Antibody variants against an Arm DNA-binding domain-containing protein

The surface this antibody Fv covers is a patch of helices, loops and a short stretch of strand on an Arm DNA-binding domain-containing protein from Gammaproteobacteria. All structures here are predictions, and every effect on binding is computed from them rather than measured.

Target sequence: MQKSFRFTNSSIKALPANTDTKSTELEVSDTEVIGLKCLSGRTGNKRFLLRYTFHGTKKSISIGRFPEIDVGTARQIARRHKEAIALGNDPKAERDNYRAMPTLSEFFHLTYVPFIKRHKKS

Starting Fv: VH: QVQLVQSGAEVKKPGASVKVSCKASGYTFTSYAMNWVRQAPRQGLEWMGMIYPNNGKARYAQKFKDRVTMTRDTSTSTVYMELSSLRSEDTAVYYCARFGIGPGEGYEHYWGQGTLVTVSS VL: DIVMTQTPLSLSVTPGQPASISCRSSESLEYIDGPIELYWYLHKPGQPPQLLIYLASERASGVPDRFSGSGSGTDFTLKISRVEAEDVGVYYCMQDKGWYSTFGGGTKVEIK

Computed backbone of the complex, before any changes:
């Protein structure tokens, strides 16, 4: 099975459940947004994450579950993370360190990202 | 070669139930979703729902959710669609379908031959 | 559920002439950077449905180039540049944005 292709909601829905006993999820890659992955569980449920390299270290950050987060939304979120990486910021570290509000970037993540997640309609 | 072979035509009375089968071959049955679509002359094509054969989890269109049950038997590579409390408007050809998936095979859809269900008094 | 509305309900077309079928969704099928999850099928008598167009504008394998799809937002069109006898049947649009798919009501195409 080809594991890298252009994501569509149709192809994500039809993607097989994971049958490999050595892993919990089947992973496929989007060709439109490099690093965007879809993970299919044993029950066929789908989720998205972004895999990236930051200062030589491989990292990942979860994006969300289909259909609350569809392909289009997953790409938007992945691209915003990739913009942060290009500017020298680690989106995983930023998410993990939200305990204070000293910057506009931290304010944006504390207010805007949770607001987007609360307004999921699919 | 992927094949979907459905059970034969049925004639039912209003209020009865019907269970249509769809036997799959030529691929790994438990790894792909199966859809049910019907063609009613007055309503055209209607998507009824889908099932993941690996765990039997199904999702139903709102119109049918109170009357439809989708199940599978992994030992025979067969999915089933049962529609209860039949009415004359349920007269239709019922199709199982595996929609195209993945980049190398993503645009070919596989359909069963269809099963005519006639509901008459 | 997203409601799909097709017009016209039927077409009678002289062979060789163009045909145009409209499909309107009750919600936008468009994201800024996402695929437009709209599909066109042809259902010929005695056969299972046949996929013609996927993602609003892409021709399925083996589909002649006289078929084209277009549209955005809530409004979509299937065009047949020159209708042939083999094109007779009922045409359906379908949306596949979330877990639940819905079809339009269908457009019957006949030859005069």
């Amino acid at each position: 099975m080809q594991k890298s292709f252009r994501f569509t909601n149709s192809s994500i829905k039809a993607l097989p459940a994971n049958t490999d006993t050595k892993s919990t999820e089947l992973e496929v890659s989007d060709t439109e947004v490099i690093g965007l992955k879809c993970l299919s569980g044993r029950t066929g449920n789908k989720r998205f994450l972004l895999r990236y390299t930051f200062h030589g270290t491989k990292k990942s950050i979860s994006i969300g579950r289909f259909p609350e987060i569809d392909v289009g939304t997953a790409r938007q979120i992945a691209r915003r993370h990739k913009e942060a990486i290009a500017l020298g910021n680690d989106p995983k570290a930023e998410r993990d360190n939200y305990r204070a509000m000293p910057t506009l970037s931290e304010f944006f993540h504390l207010t805007y990202v949770p607001f987007i997640k609360r307004h999921k309609k699919s | 070669q992927v094949q979907l072979v459905q059970s034969g035509a049925e004639v039912k009375k209003p209020g009865a139930s019907v269970k249509v089968s769809c036997k799959a071959s030529g691929y790994t049955f438990t790894s792909y979703a199966m859809n049910w679509v019907r063609q009613a002359p007055r309503q055209g094509l209607e998507w009824m729902g889908m099932i993941y054969p690996n765990n039997g989890k199904a999702r139903y269109a709102q119109k049918f959710k109170d009357r439809v049950t989708m199940t599978r038997d992994t030992s025979t590579s067969t999915v089933y669609m049962e529609l209860s409390s039949l009415r004359s408007e349920d007269t239709a050809v019922y199709y199982c379908a595996r929609f195209g998936i993945g980049p190398g095979e993503g645009y070919e859809h596989y359909w069963g031959q269809g099963t005519l269900v006639t509901v008459s008094s | 559920d997203i409601v799909m509305t097709q017009t016209p309900l039927s077409l009678s077309v002289t062979p060789g002439q163009p045909a145009s079928i409209s499909c309107r969704s009750s919600e936008s099928l468009e994201y800024i950077d996402g695929p437009i999850e709209l599909y066109w099928y042809l259902h010929k008598p005695g056969q299972p449905p046949q996929l013609l167009i996927y993602l609003a504008s892409e021709r399925a394998s083996g589909v002649p180039d006289r078929f084209s799809g277009s549209g955005s937002g809530t409004d979509f069109t299937l065009k047949i540049s020159r209708v042939e006898a083999e094109d007779v049947g009922v045409y359906y649009c379908m949306q596949d944005k979330g877990w639940y798919s819905t079809f339009g009501g269908g457009t019957k195409v006949e030859i005069k």

Antibody residues are marked VH or VL and numbered sequentially along each chain; unmarked residues belong to the target. Each mutant is made from the incumbent, the best design so far, and compared with it.

What does VL L55V do in CDR-L2? Predicted affinity rises, and the mutant becomes the incumbent. VL V55 rests against target T8. The shorter, branched side chain may fit better beside the threonine, but the starting design has no reliable pose to show what leucine does there.

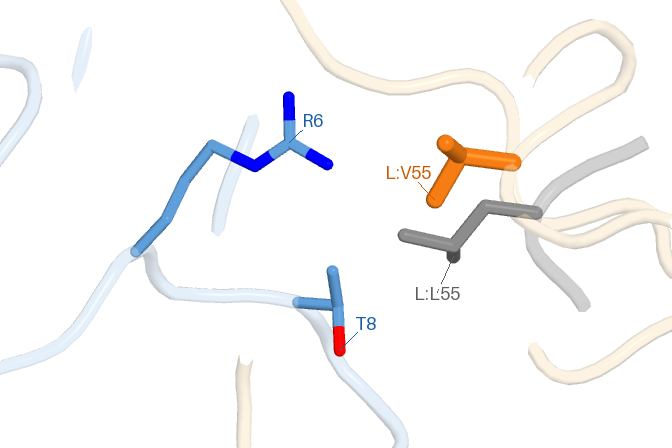
VL L55V near target R6 and T8, with the old side chain gray, the new one orange and target residues blue. Here and below, any dashes link polar atoms that lie close in one sampled model; the text follows the consensus of the predictions, so the two can differ.

How does the charge reversal VH K57D fare in CDR-H2? It gives a poorer predicted binder and is dropped. VH K57 only grazes target T43, and the mutant cannot be placed with confidence, so the contacts leave the decline unexplained.

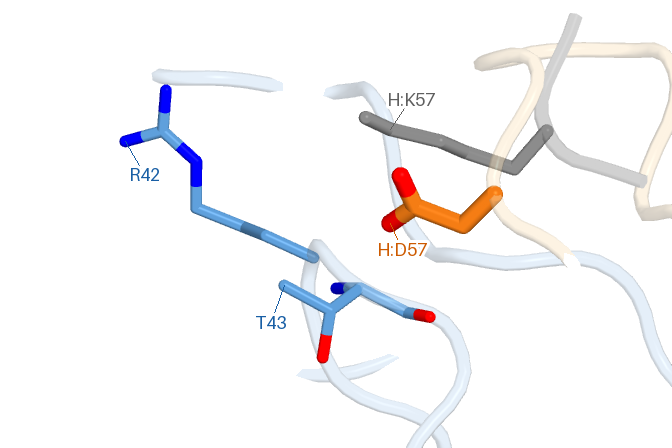
VH K57D beside target R42 and T43.

What follows from VL D96S in CDR-L3? Predicted affinity falls sharply, and the aspartate stays. VL D96 forms a salt bridge with target K13, lies against S10 and hydrogen-bonds to its backbone, while its own backbone bonds to N9. The mutant has no dependable pose, but a short, neutral serine cannot pair with the lysine's charge, a likely reason for the loss.

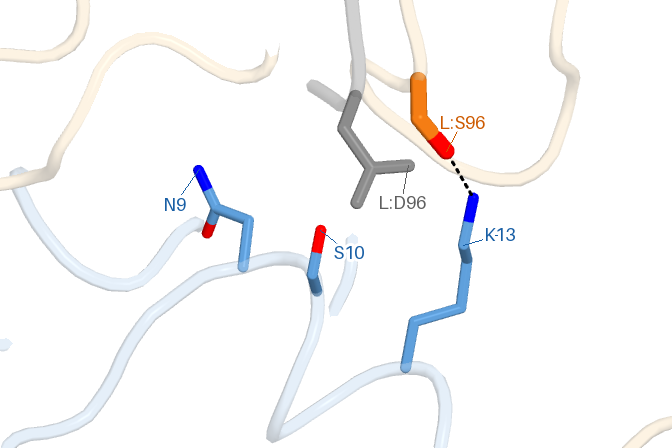
VL D96S with target N9, S10 and K13.

What if VH Y107A in CDR-H3 is paired with VL W99L in CDR-L3? The result is a far poorer predicted binder, and neither substitution is kept. In the incumbent, VH Y107 lies against target T8, and VL W99 meets K13, F66 and P67. Removing both aromatic groups probably costs considerable packing, though the new pose is uncertain and this mutant cannot separate the two effects.

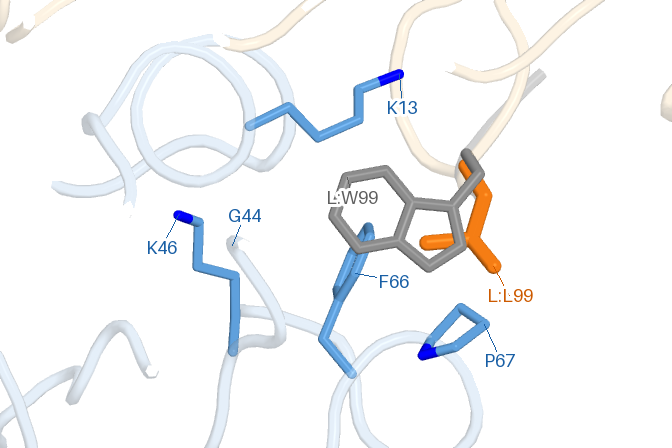
VL W99L laid onto the incumbent's pose, among target K13, G44, K46, F66 and P67.

How does the polar substitution VH I101Q affect CDR-H3? Predicted affinity falls steeply, so the incumbent stands. VH I101 sits against target F5 and S11, and its hydrocarbon side chain suits the phenylalanine ring. Glutamine plausibly puts an amide where a nonpolar surface is needed, although its own contacts cannot be assigned.

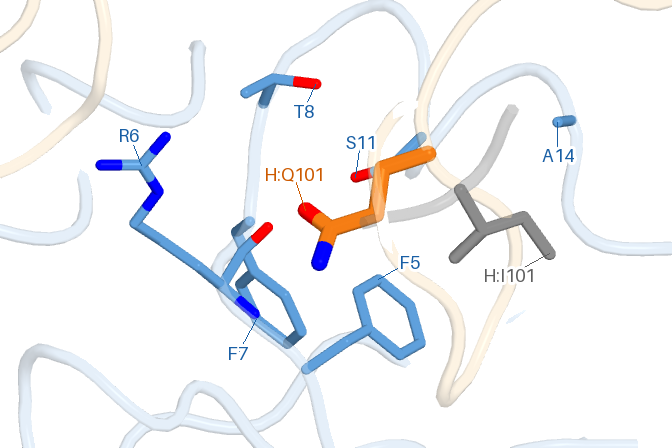
VH I101Q overlaid on the incumbent's pose, near target F5, F7, T8, S11 and A14.

What happens with VL W99Y, which trades one aromatic residue for another? This is a much poorer predicted binder, and tryptophan remains. No convincing pose emerges. Aromatic character alone seems insufficient: the broad indole may span target K13, F66 and P67 in a way that tyrosine, and presumably leucine, cannot.

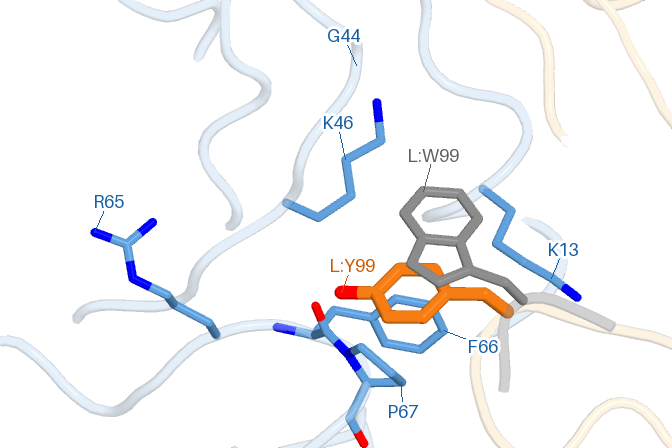
VL W99Y placed on the incumbent's pose, with target K13, K46, R65, F66 and P67.

What comes of VH Y52W in CDR-H2 together with VL K97S in CDR-L3? Predicted affinity falls a long way, and both are discarded. VH Y52 hydrogen-bonds to the backbone of target K13 and nestles against L15, P16 and G44. Tryptophan is bulkier and lacks the hydroxyl, so it may fit badly. VL K97 bonds to N9 through its backbone, which serine could in principle also do, but with the mutant's pose unresolved, neither substitution can be singled out.

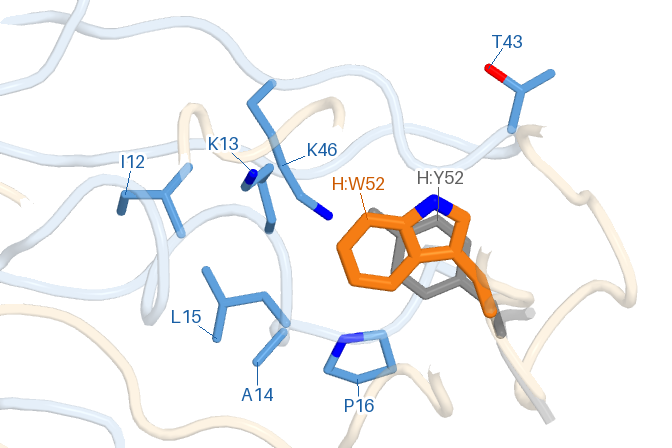
VH Y52W laid onto the incumbent's pose, near target K13, A14, L15, P16 and K46.

Where does VH N54F in CDR-H2 leave the design? It becomes a far poorer predicted binder, so asparagine is retained. VH N54 hydrogen-bonds to the backbone of target A17 and touches T19, both in a loop. Phenylalanine cannot make that bond and may crowd the loop, though the mutant yields no reliable pose to check.

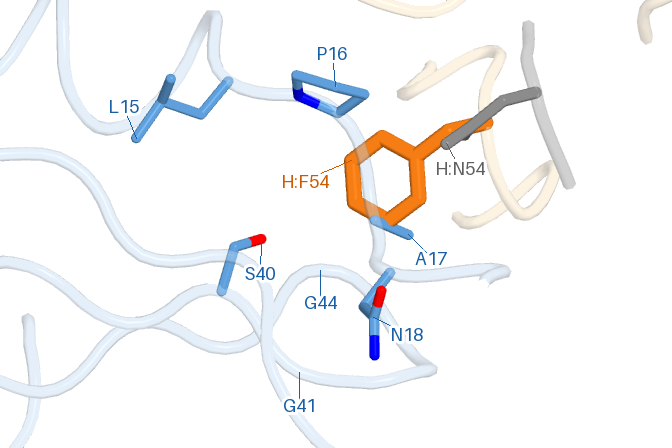
VH N54F overlaid on the incumbent's pose, beside target L15, P16, A17 and N18.

What is the effect of combining VH Y52W with VH I101F? Predicted affinity falls heavily, and the incumbent is unchanged. The mutant's placement is uncertain, but the larger side chains may disturb the bond to target K13's backbone, the fit against F5 and S11, or both. Because VH Y52W again has a partner, its own cost is unknown.

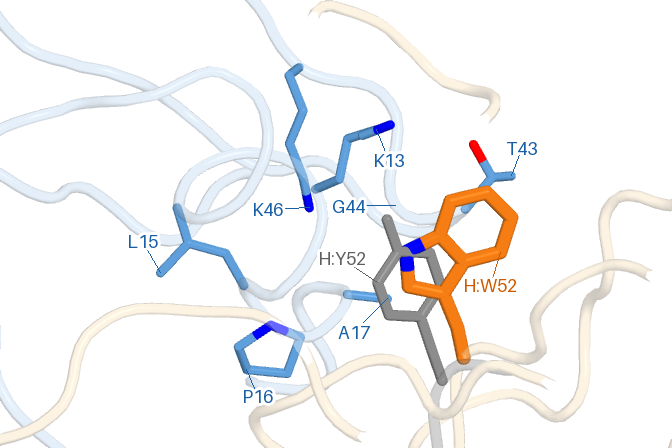
VH Y52W set on the incumbent's pose, among target K13, L15, P16, A17 and G44.

What does VH Y107A do by itself? It makes a much poorer predicted binder, with no trustworthy pose, and is rejected. Alanine's methyl group probably cannot replace the ring that covers target T8. This substitution alone could therefore account for the result of its earlier pairing with VL W99L.

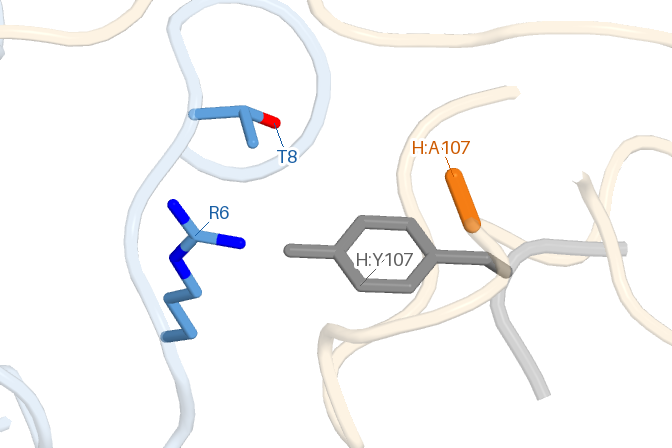
VH Y107A near target R6 and T8.

How does the design respond to VL E58S in CDR-L2? Predicted affinity falls, and glutamate is kept. VL E58 forms a salt bridge with target R6, which serine cannot supply. The mutant's contacts are unknown, but the drop is smaller than with VL D96S, suggesting that this position matters less.

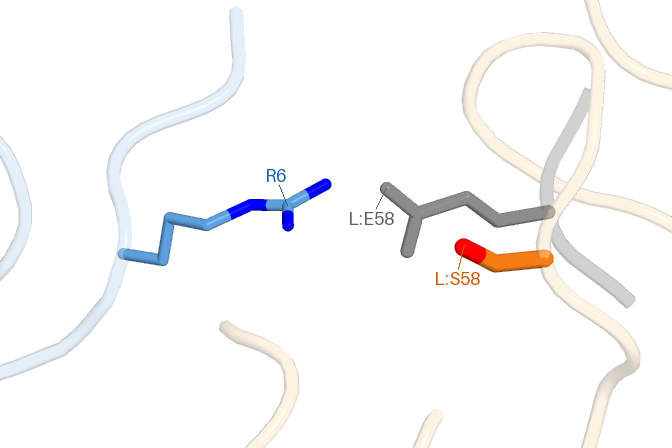
VL E58S with target R6.

What happens when VL E37D shortens an acidic side chain in CDR-L1? The mutant is a better predicted binder and takes over as the incumbent, still carrying VL L55V. Like the glutamate, VL D37 touches target T8 and N9 and hydrogen-bonds to the N9 backbone. It adds bonds to the N9 side chain and the S10 backbone. The shorter reach may seat the carboxylate better at the start of this helix, where backbone NH groups are exposed. Elsewhere, VH Y52 gains a hydrogen bond to K46 and VL Y39 meets S10, while VL D96 loses its bond to the S10 backbone.

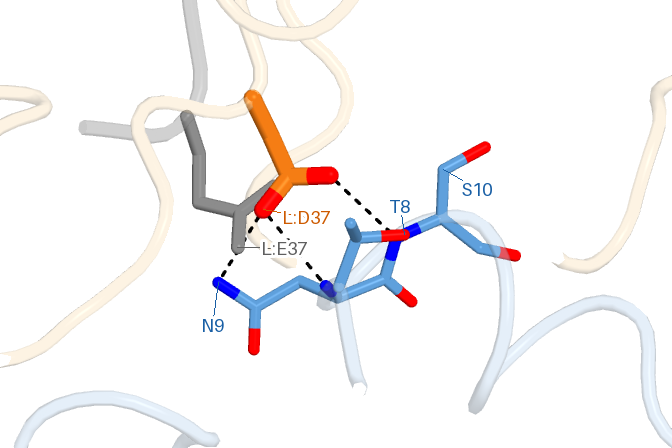
VL E37D beside target T8, N9 and S10.

What if VH N54F is joined by VL G34E in CDR-L1? Predicted affinity falls sharply, and neither is carried forward. Phenylalanine again displaces the asparagine that bonds to target A17's backbone and touches A17 and T19. VL G34 merely brushes G72 and R75. With no settled pose, and VH N54F already costly alone, the glutamate's contribution cannot be read.

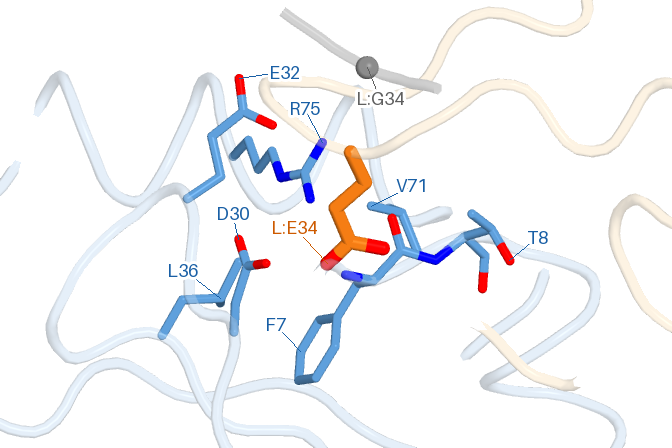
VL G34E laid onto the incumbent's pose, near target F7, T8, V71 and R75.

How do VH G106H in CDR-H3 and VL Y31S in CDR-L1 fare together? Predicted affinity rises, and both enter the incumbent. Neither glycine nor histidine at VH 106 makes a consistent target contact. VL Y31 touches target D70 and G72 and hydrogen-bonds to D70, whereas VL S31 keeps only the G72 contact. VL K97 now forms a salt bridge with D70, perhaps because the smaller serine leaves room. Meanwhile, the VH Y52 bond to K46 and the VL E58 bridge to R6 are lost. Neither substitution is tested alone, so the gain belongs to the pair.

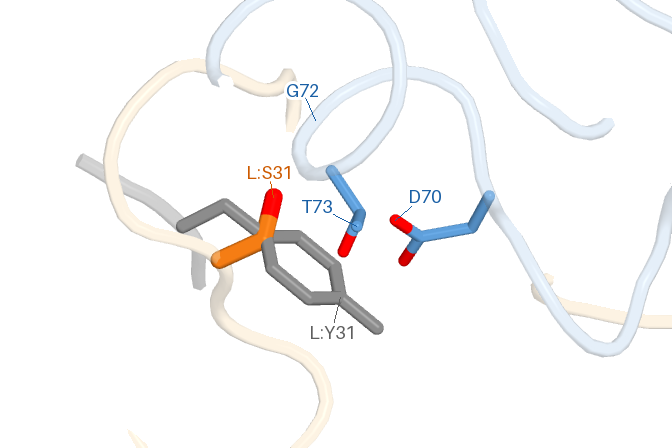
VL Y31S with target D70, G72 and T73.

The best design overall carries VH G106H with VL Y31S, VL E37D and VL L55V. It is a far better predicted binder than the start, and its interface is modelled with moderate confidence.

Final Fv: VH: QVQLVQSGAEVKKPGASVKVSCKASGYTFTSYAMNWVRQAPRQGLEWMGMIYPNNGKARYAQKFKDRVTMTRDTSTSTVYMELSSLRSEDTAVYYCARFGIGPGEHYEHYWGQGTLVTVSS VL: DIVMTQTPLSLSVTPGQPASISCRSSESLESIDGPIDLYWYLHKPGQPPQLLIYVASERASGVPDRFSGSGSGTDFTLKISRVEAEDVGVYYCMQDKGWYSTFGGGTKVEIK

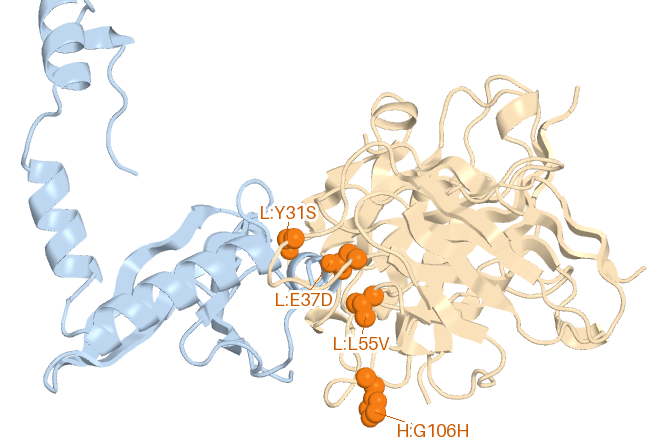
The final complex, with the target pale blue, the binder pale orange and side chains that differ from the start as orange spheres.

The predictions favor a binder that surrounds the target stretch from T8 to K13. Aspartate suits both VL 37, which hydrogen-bonds to N9 and S10, and VL 96, which pairs with K13. Around them, packing comes from valine at VL 55 and tyrosine at VH 107 against T8, nonpolar isoleucine at VH 101 against F5, and tryptophan at VL 99 across K13, F66 and P67. In CDR-H2, asparagine at VH 54 and, less certainly, tyrosine at VH 52 are favored as partners for the target's backbone. Serine at VL 31 is supported only in combination with histidine at VH 106.

The predictions argue against replacing the acids at VL 96 or VL 58 with serine, shrinking the aromatics at VH 107 or VL 99, making VH 101 polar, placing a bulky ring at VH 54, or reversing the charge at VH 57.